Side-chain edits to a nanobody against a TusA family sulfurtransferase

Target, a sulfurtransferase TusA family protein from Desulfobulbales, possibly one domain of it: MAGNEDIILDFRNTFSSISLLKMTEVFSRMRPSQVMEIRGSDPDIRKDLLKVLPAASYEVLRDGESYTGPDFFRVRIRKCQD

Starting binder, a nanobody (VHH): QVKLQESGGGLVQPGESLTLSCAVSVRIAEFFFFGWYRQAPGKQREMVASIIGGDRQYYLDSVKGRFTVSRDNTKNTVKLQMNSLKPEDTAIYYCNAYRYRRTDLEQYWGQGTQVTVSS

Predicted structure:
Amino acid sequence: MAGNEDIILDFRNTFSSISLLKMTEVFSRMRPSQVMEIRGSDPDIRKDLLKVLPAASYEVLRDGESYTGPDFFRVRIRKCQD
Amino acid sequence: QVKLQESGGGLVQPGESLTLSCAVSVRIAEFFFFGWYRQAPGKQREMVASIIGGDRQYYLDSVKGRFTVSRDNTKNTVKLQMNSLKPEDTAIYYCNAYRYRRTDLEQYWGQGTQVTVSS
């Protein structure tokens, strides 16, 4: 029986506005309860990532921060029912 | 209906400057992304500059330091200042914007304005 698969977007090597747009396009197609993991290499980008998603449409999962290292971060979000 | 309308294109000599403007029929604050794209004959469309998340700017490497993207909330326009223009900058320039309507992602394009840099 297939389980839910997390969607992984890895921007550690090539982060740009096109990367953020790609994230918004993927998010718009996600079903409620699906999880997306975003990987980046610049902590300042982490806050820009979440600015571009619709307010109150996702929740940040705490598990993603346990994988953050000194030169990279992970953000895991789950799409909410709207 | 949202409409984007570019202006400010034209024919210039190398080294000269142009300012492109993109007029938006609704408040520009409704959008989380504005981008300037260009397309030269026989080439794929490429993003040259963008504003995302309110104030974060991105530039194509070949225009960095020469082009500046900005928002003018008073005039409700997005601008592209193009300095030190080169023949390689010759293209049709398009304004692009994204917003959410509820959770739906909406994308809008202008019809383009021609920029020609000749010697």

The site is mostly helical. From CDR1, binder Phe32 and Phe33 cover target Leu21, Thr24 and Val52. CDR2 meets target Ser16, Ser17, Leu20, Asp48 and Val52, while framework Met47 rests on target Ile18. CDR3 reaches target Leu21, Glu25 and the loop residues Leu53 and Pro54. Numbering is sequential along each chain and follows no antibody scheme.

Structures and outcomes alike are computational: a prediction, not an assay, decides each comparison. Every trial edits the best binder so far, called the template.

Trial 1 changes arginine 56 to tryptophan in CDR2. The arginine forms a salt bridge with target Asp48. Versus the template, the Trp56 variant is probably the stronger binder, and it becomes the new template. The indole lies against target Phe15, Leu20, Ile45, Asp48 and Leu49, while binder Tyr58 shifts from target Ser16 and Ser17 to Ile18. Covering this largely hydrophobic patch likely outweighs losing the charge pair.

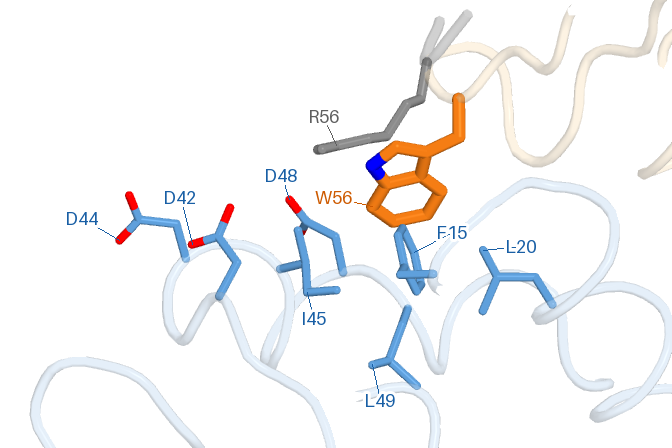
Arginine 56 to tryptophan near target Phe15, Leu20, Ile45 and Asp48, with the old side chain gray, the new one orange and target residues blue. In every panel, a dashed line is a polar contact in that particular model; the text counts only contacts that most of the models share.

Trial 2 changes threonine 103 to tyrosine in CDR3. The threonine touches Lys79 on a target strand. According to the prediction, the Tyr103 variant binds far worse than the template. The ring reaches target Pro54, Ser57 and Asp82, but binder Trp56 loses target Leu49 and binder Tyr100 loses target Leu53. Those losses may contribute, though they hardly explain so large a drop.

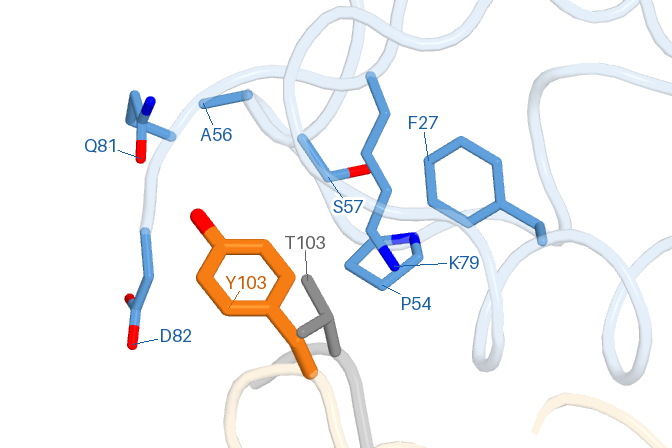
Threonine 103 to tyrosine, with target Pro54, Ser57, Lys79 and Asp82.

Trial 3 changes tyrosine 100 to glutamate in CDR3. The tyrosine lies against target Thr24, Leu53 and Pro54 and hydrogen-bonds to the Thr24 backbone. With Glu100, the modelled complex seems much more loosely bound. The binder can no longer be placed reliably. A carboxylate is probably a poor substitute for a ring on this fairly nonpolar surface.

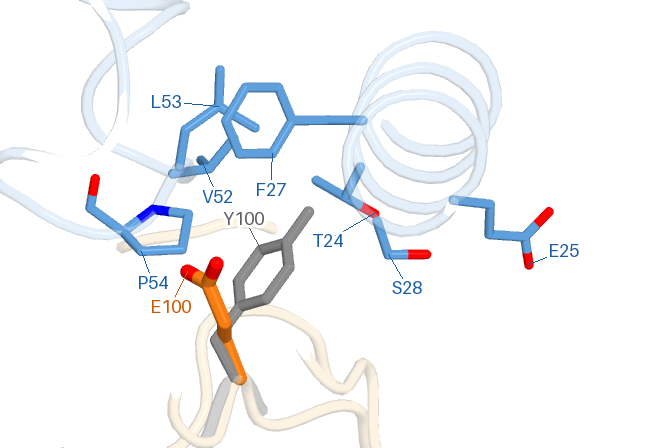
Tyrosine 100 to glutamate, laid onto the template's pose, with target Thr24, Leu53 and Pro54.

Trial 4 changes serine 50 to tyrosine in CDR2. The serine hydrogen-bonds to target Ser17. With Tyr50, the design likely ranks far below the template in predicted binding. No dependable arrangement of the complex emerges. Tyrosine keeps a hydroxyl but carries it on a long, rigid side chain that may not fit here.

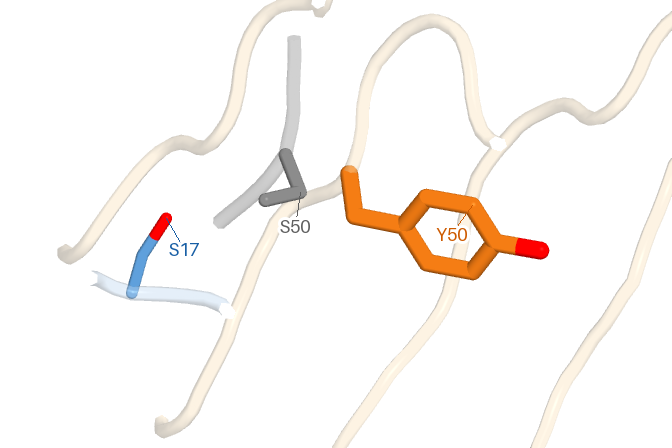
Serine 50 to tyrosine, with target Ser17.

Trial 5 changes phenylalanine 33 to isoleucine in CDR1. The ring rests on target Leu21. Our model estimates that the edit greatly diminishes binding, and it leaves the binder's position uncertain. Hydrophobicity alone appears insufficient, perhaps because a short, branched side chain cannot supply the ring's flat face.

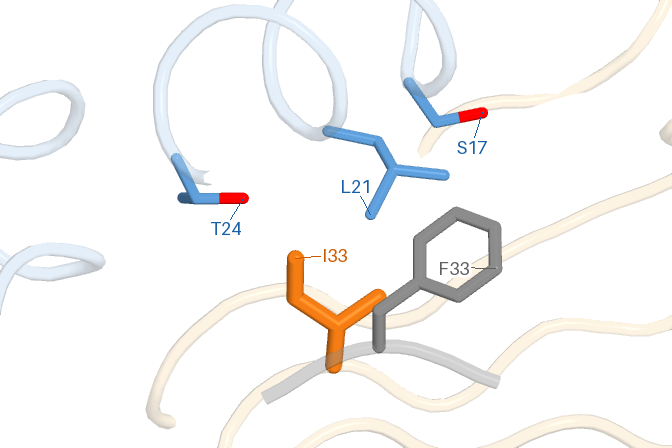
Phenylalanine 33 to isoleucine, with target Ser17, Leu21 and Thr24.

Trial 6 changes phenylalanine 33 to tyrosine, adding a hydroxyl to the ring that touches target Leu21. Versus the template, the Tyr33 variant is predicted to be the weaker binder. The Leu21 contact survives, but binder Met47 and Tyr58 both leave target Ile18, with Tyr58 returning to target Ser16 and Ser17. Accommodating the hydroxyl may disturb the neighboring packing.

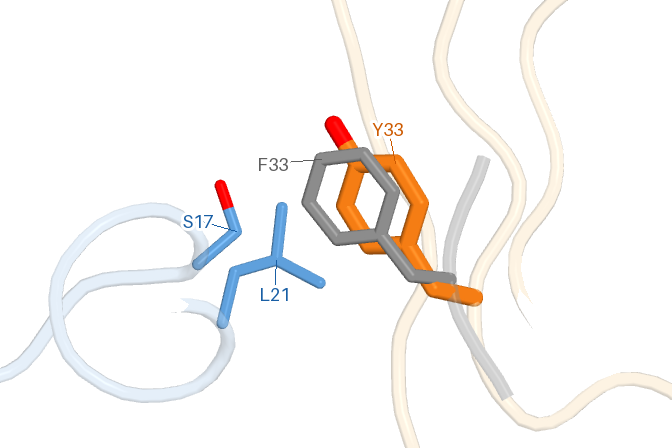
Phenylalanine 33 to tyrosine, with target Ser17 and Leu21.

Trial 7 changes glycine 53 to valine in CDR2. The glycine only grazes target Val52. According to the prediction, the Val53 variant binds worse than the template. The new side chain meets target Lys51 and Val52. Binder Trp56 gains a hydrogen bond to target Asp48 but loses Leu49, and binder Thr103 leaves target Lys79. The added bulk may nudge the binder out of its seat or strain a loop suited to glycine.

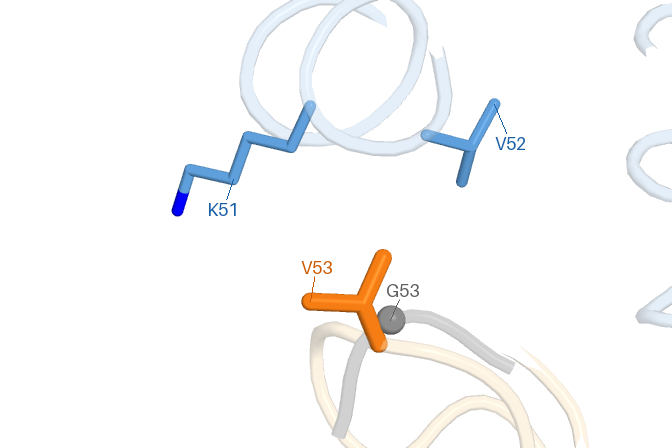
Glycine 53 to valine, with target Lys51 and Val52.

Trial 8 changes isoleucine 52 to leucine in CDR2. The isoleucine sits among target Ser17, Leu20, Leu21 and Val52. With Leu52, the design is expected to rank far below the template as a binder. The prediction settles on no trustworthy complex. Since the two residues are isomers, the position of the branch probably matters in this central spot.

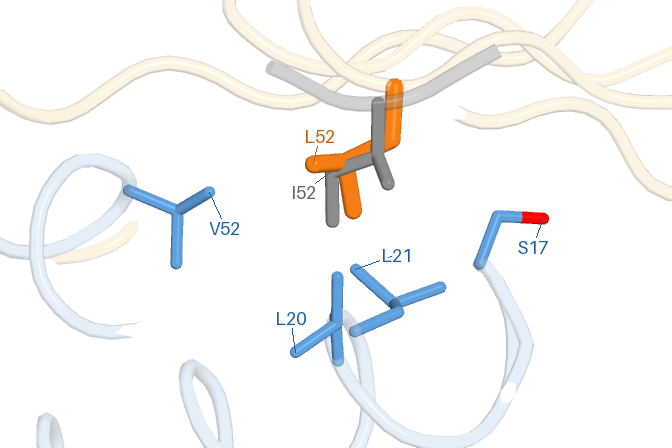
Isoleucine 52 to leucine, with target Ser17, Leu20, Leu21 and Val52.

Trial 9 changes threonine 103 to glutamate, at the contact with target Lys79. Our model estimates that the edit sharply reduces binding. Although glutamate could in principle pair with the lysine, the binder finds no reliable placement. Repulsion from nearby target Asp82 is one possible cause.

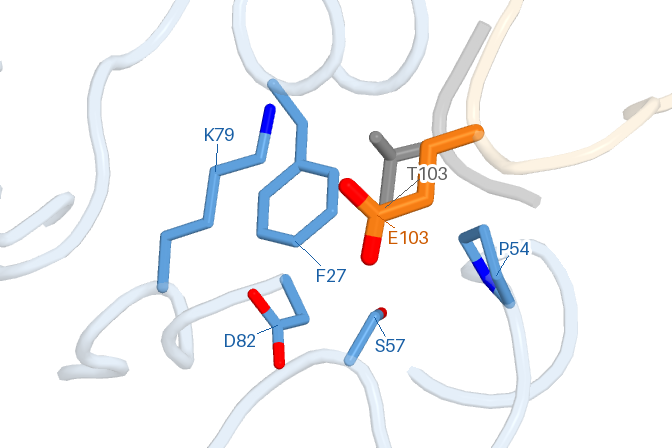
Threonine 103 to glutamate, with target Pro54, Lys79 and Asp82.

Trial 10 changes tyrosine 100 to tryptophan. The tyrosine touches target Thr24, Leu53 and Pro54 and bonds to the Thr24 backbone. Versus the template, the Trp100 variant is computed to be the stronger binder, and the edit is carried forward alongside Trp56. The indole keeps that packing, extends to target Phe27 and Ser28, and hydrogen-bonds to the backbone of target Val52 instead. Binder Leu105 also gains target Thr24 and Ser28. The larger ring likely fills the space between helix and loop more completely while still satisfying a backbone group.

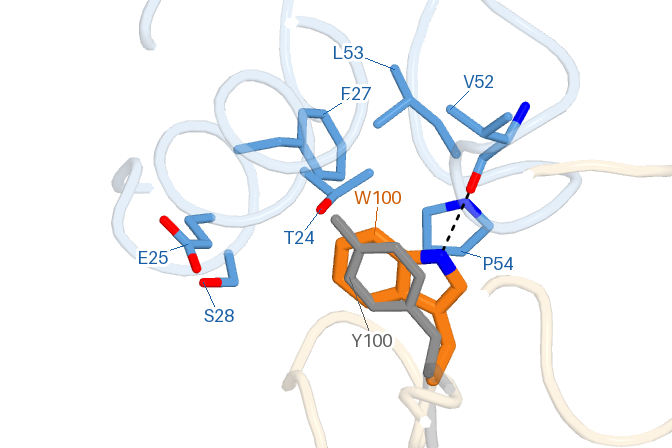
Tyrosine 100 to tryptophan, with target Thr24, Phe27, Ser28, Val52 and Pro54.

Trial 11 changes leucine 105 to proline in CDR3. The leucine lies along target Thr24, Glu25 and Ser28. With Pro105, the modelled complex seems about as tightly bound, so the template keeps leucine. Proline touches only target Ser28, and binder Trp100 loses target Phe27 and Ser28. These particular contacts appear dispensable, which suggests that the benefit of Trp100 does not rest on its extra reach alone.

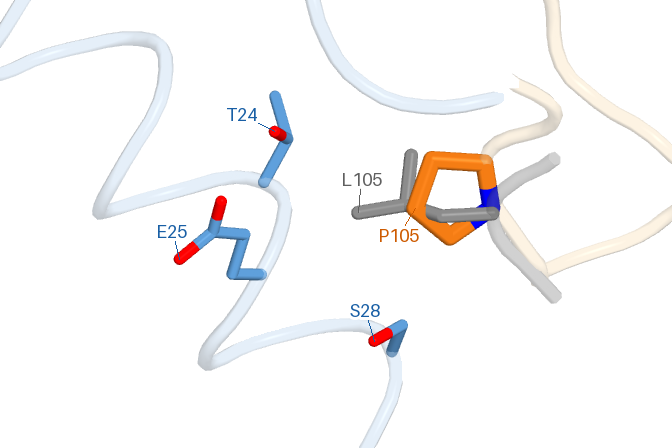
Leucine 105 to proline, with target Thr24, Glu25 and Ser28.

Trial 12 changes tryptophan 100 to asparagine. The indole spans from target Thr24, Phe27 and Ser28 to Leu53 and Pro54. With Asn100, the design likely ranks far below the template in computed binding. Its placement on the target is unresolved. An amide can donate a hydrogen bond as indole does, but this one is probably too small and polar to fill the space.

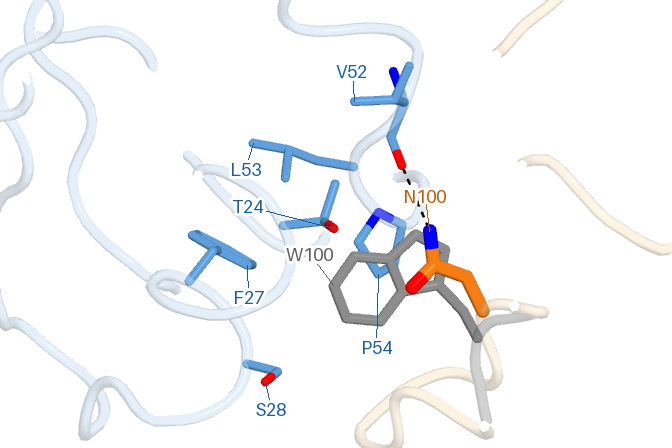
Tryptophan 100 to asparagine, with target Thr24, Phe27, Val52 and Pro54.

Trial 13 changes threonine 103 to valine, replacing a hydroxyl with a methyl where the binder touches target Lys79. Our model estimates that the edit leaves binding essentially unchanged, and threonine stays. Valine makes the same contact with a similar shape, so the hydroxyl seems to contribute little.

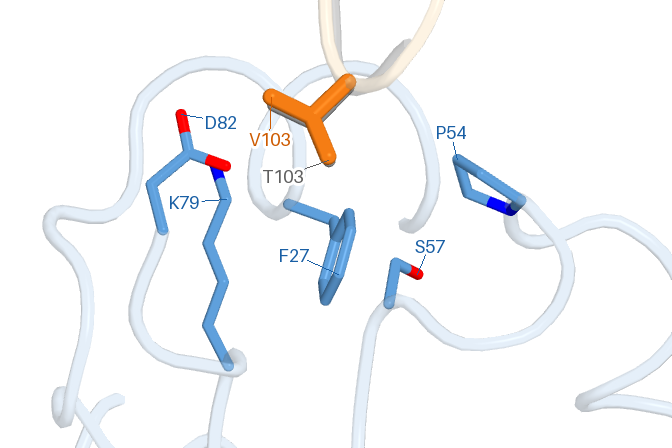
Threonine 103 to valine, with target Pro54, Ser57 and Lys79.

Trial 14 changes tryptophan 100 to glutamine. The tryptophan lies between the target's helix and loop, bonded to the Val52 backbone. Versus the template, the Gln100 variant is predicted to be much the weaker binder. No credible bound structure results. Extra length does not rescue the amide, which supports a need for a broad aromatic surface here.

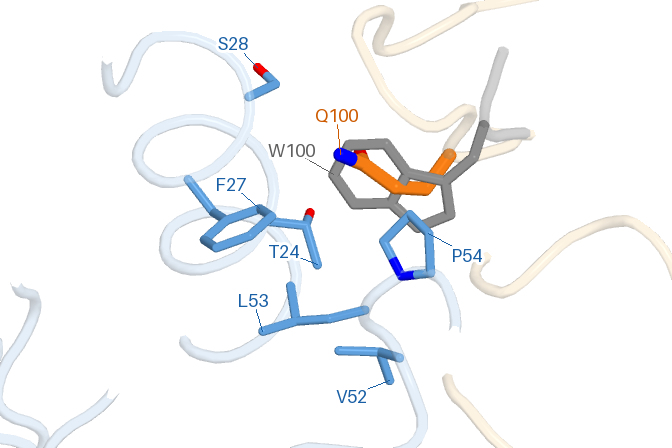
Tryptophan 100 to glutamine, with target Thr24, Phe27, Val52 and Leu53.

Trial 15 changes threonine 103 to tryptophan, again at the contact with target Lys79. According to the prediction, the Trp103 variant binds about as well as the template, and it is not kept. The indole meets target Pro54, Ser57, Cys80, Gln81 and Asp82, while binder Trp100 loses target Phe27 and binder Leu105 loses target Thr24. Gains and losses may cancel. Bulk alone therefore cannot explain the result with Tyr103, and the contacts leave the difference unexplained.

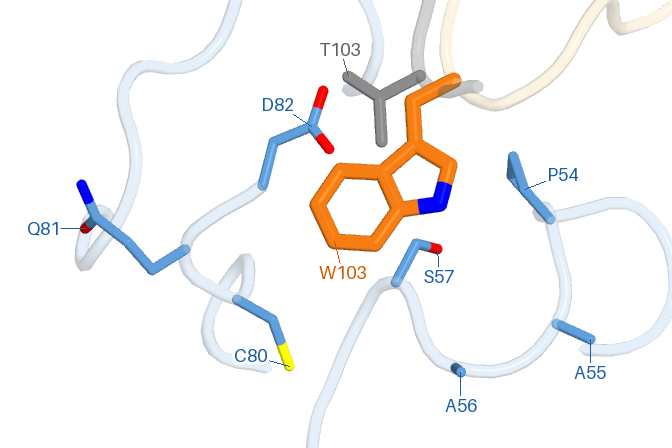
Threonine 103 to tryptophan, with target Pro54, Ser57, Cys80, Gln81 and Asp82.

Trial 16 changes tyrosine 58 to phenylalanine in CDR2. The tyrosine rests on target Ile18. With Phe58, the modelled complex seems more tightly bound, and this variant becomes the template. The ring now lies against target Phe15, Ser16, Ser17 and Leu20. Binder Phe32 gains target Leu21 and Val52, while binder Leu105 loses target Ser28. Removing the hydroxyl likely lets the ring settle onto the hydrophobic patch it shares with binder Trp56.

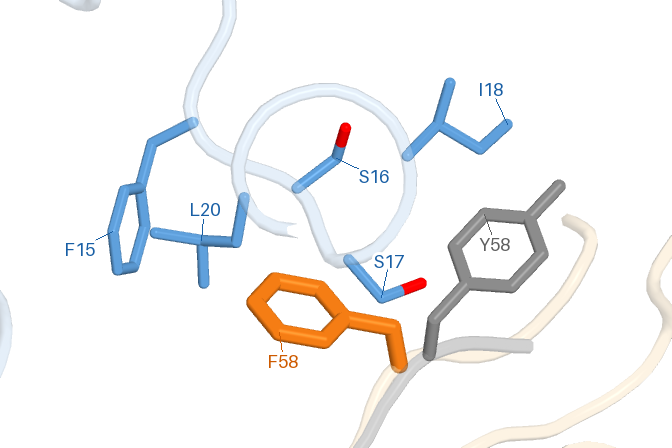
Tyrosine 58 to phenylalanine, with target Phe15, Ser16, Ser17, Ile18 and Leu20.

Trial 17 changes phenylalanine 33 to tryptophan, enlarging the ring on target Leu21. With Trp33, the design is expected to rank below the template as a binder. The indole keeps target Leu21 and adds Ser17, but binder Phe32 and Ile52 both lose their hold on Leu21. The larger ring probably crowds its neighbors away.

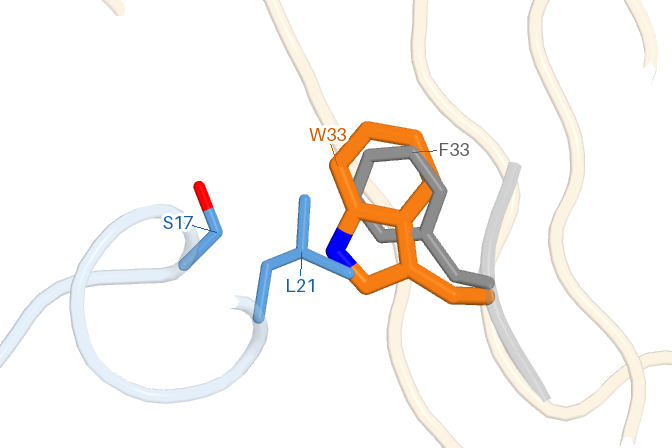
Phenylalanine 33 to tryptophan, with target Ser17 and Leu21.

The best design combines arginine 56 to tryptophan, tyrosine 100 to tryptophan and tyrosine 58 to phenylalanine. It is predicted to bind far better than the starting nanobody, and its interface is modelled with confidence.

Final binder: QVKLQESGGGLVQPGESLTLSCAVSVRIAEFFFFGWYRQAPGKQREMVASIIGGDWQFYLDSVKGRFTVSRDNTKNTVKLQMNSLKPEDTAIYYCNAYRWRRTDLEQYWGQGTQVTVSS

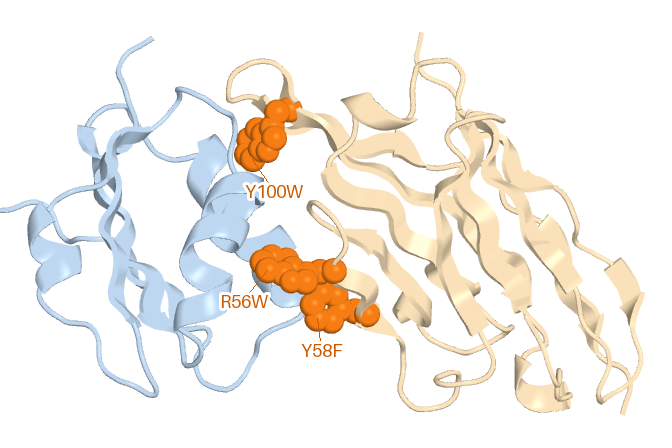
The whole final complex, with the target pale blue, the binder pale orange and the side chains that differ from the start as orange spheres.

The predictions favor aromatic cover on two parts of this target. On the patch around target Phe15 and Leu20, they prefer tryptophan to a salt-bridging arginine at binder position 56, and phenylalanine to tyrosine at 58. Between target Thr24 and Pro54, they prefer tryptophan at binder position 100, where it combines broad packing with a backbone hydrogen bond.

In the middle of the site, around target Ser17, Leu21 and Val52, the predictions favor the binder's original shapes: a plain phenyl ring at 33, a small hydrogen-bonding serine at 50, isoleucine at 52 and glycine at 53. Binder positions 103 and 105 tolerate some change, but no edit tried there improves predicted binding. The edits to avoid are acids or amides at 100, added bulk at 33, 50 or 53, reshaped hydrophobic side chains at 33 or 52, and glutamate or tyrosine at 103.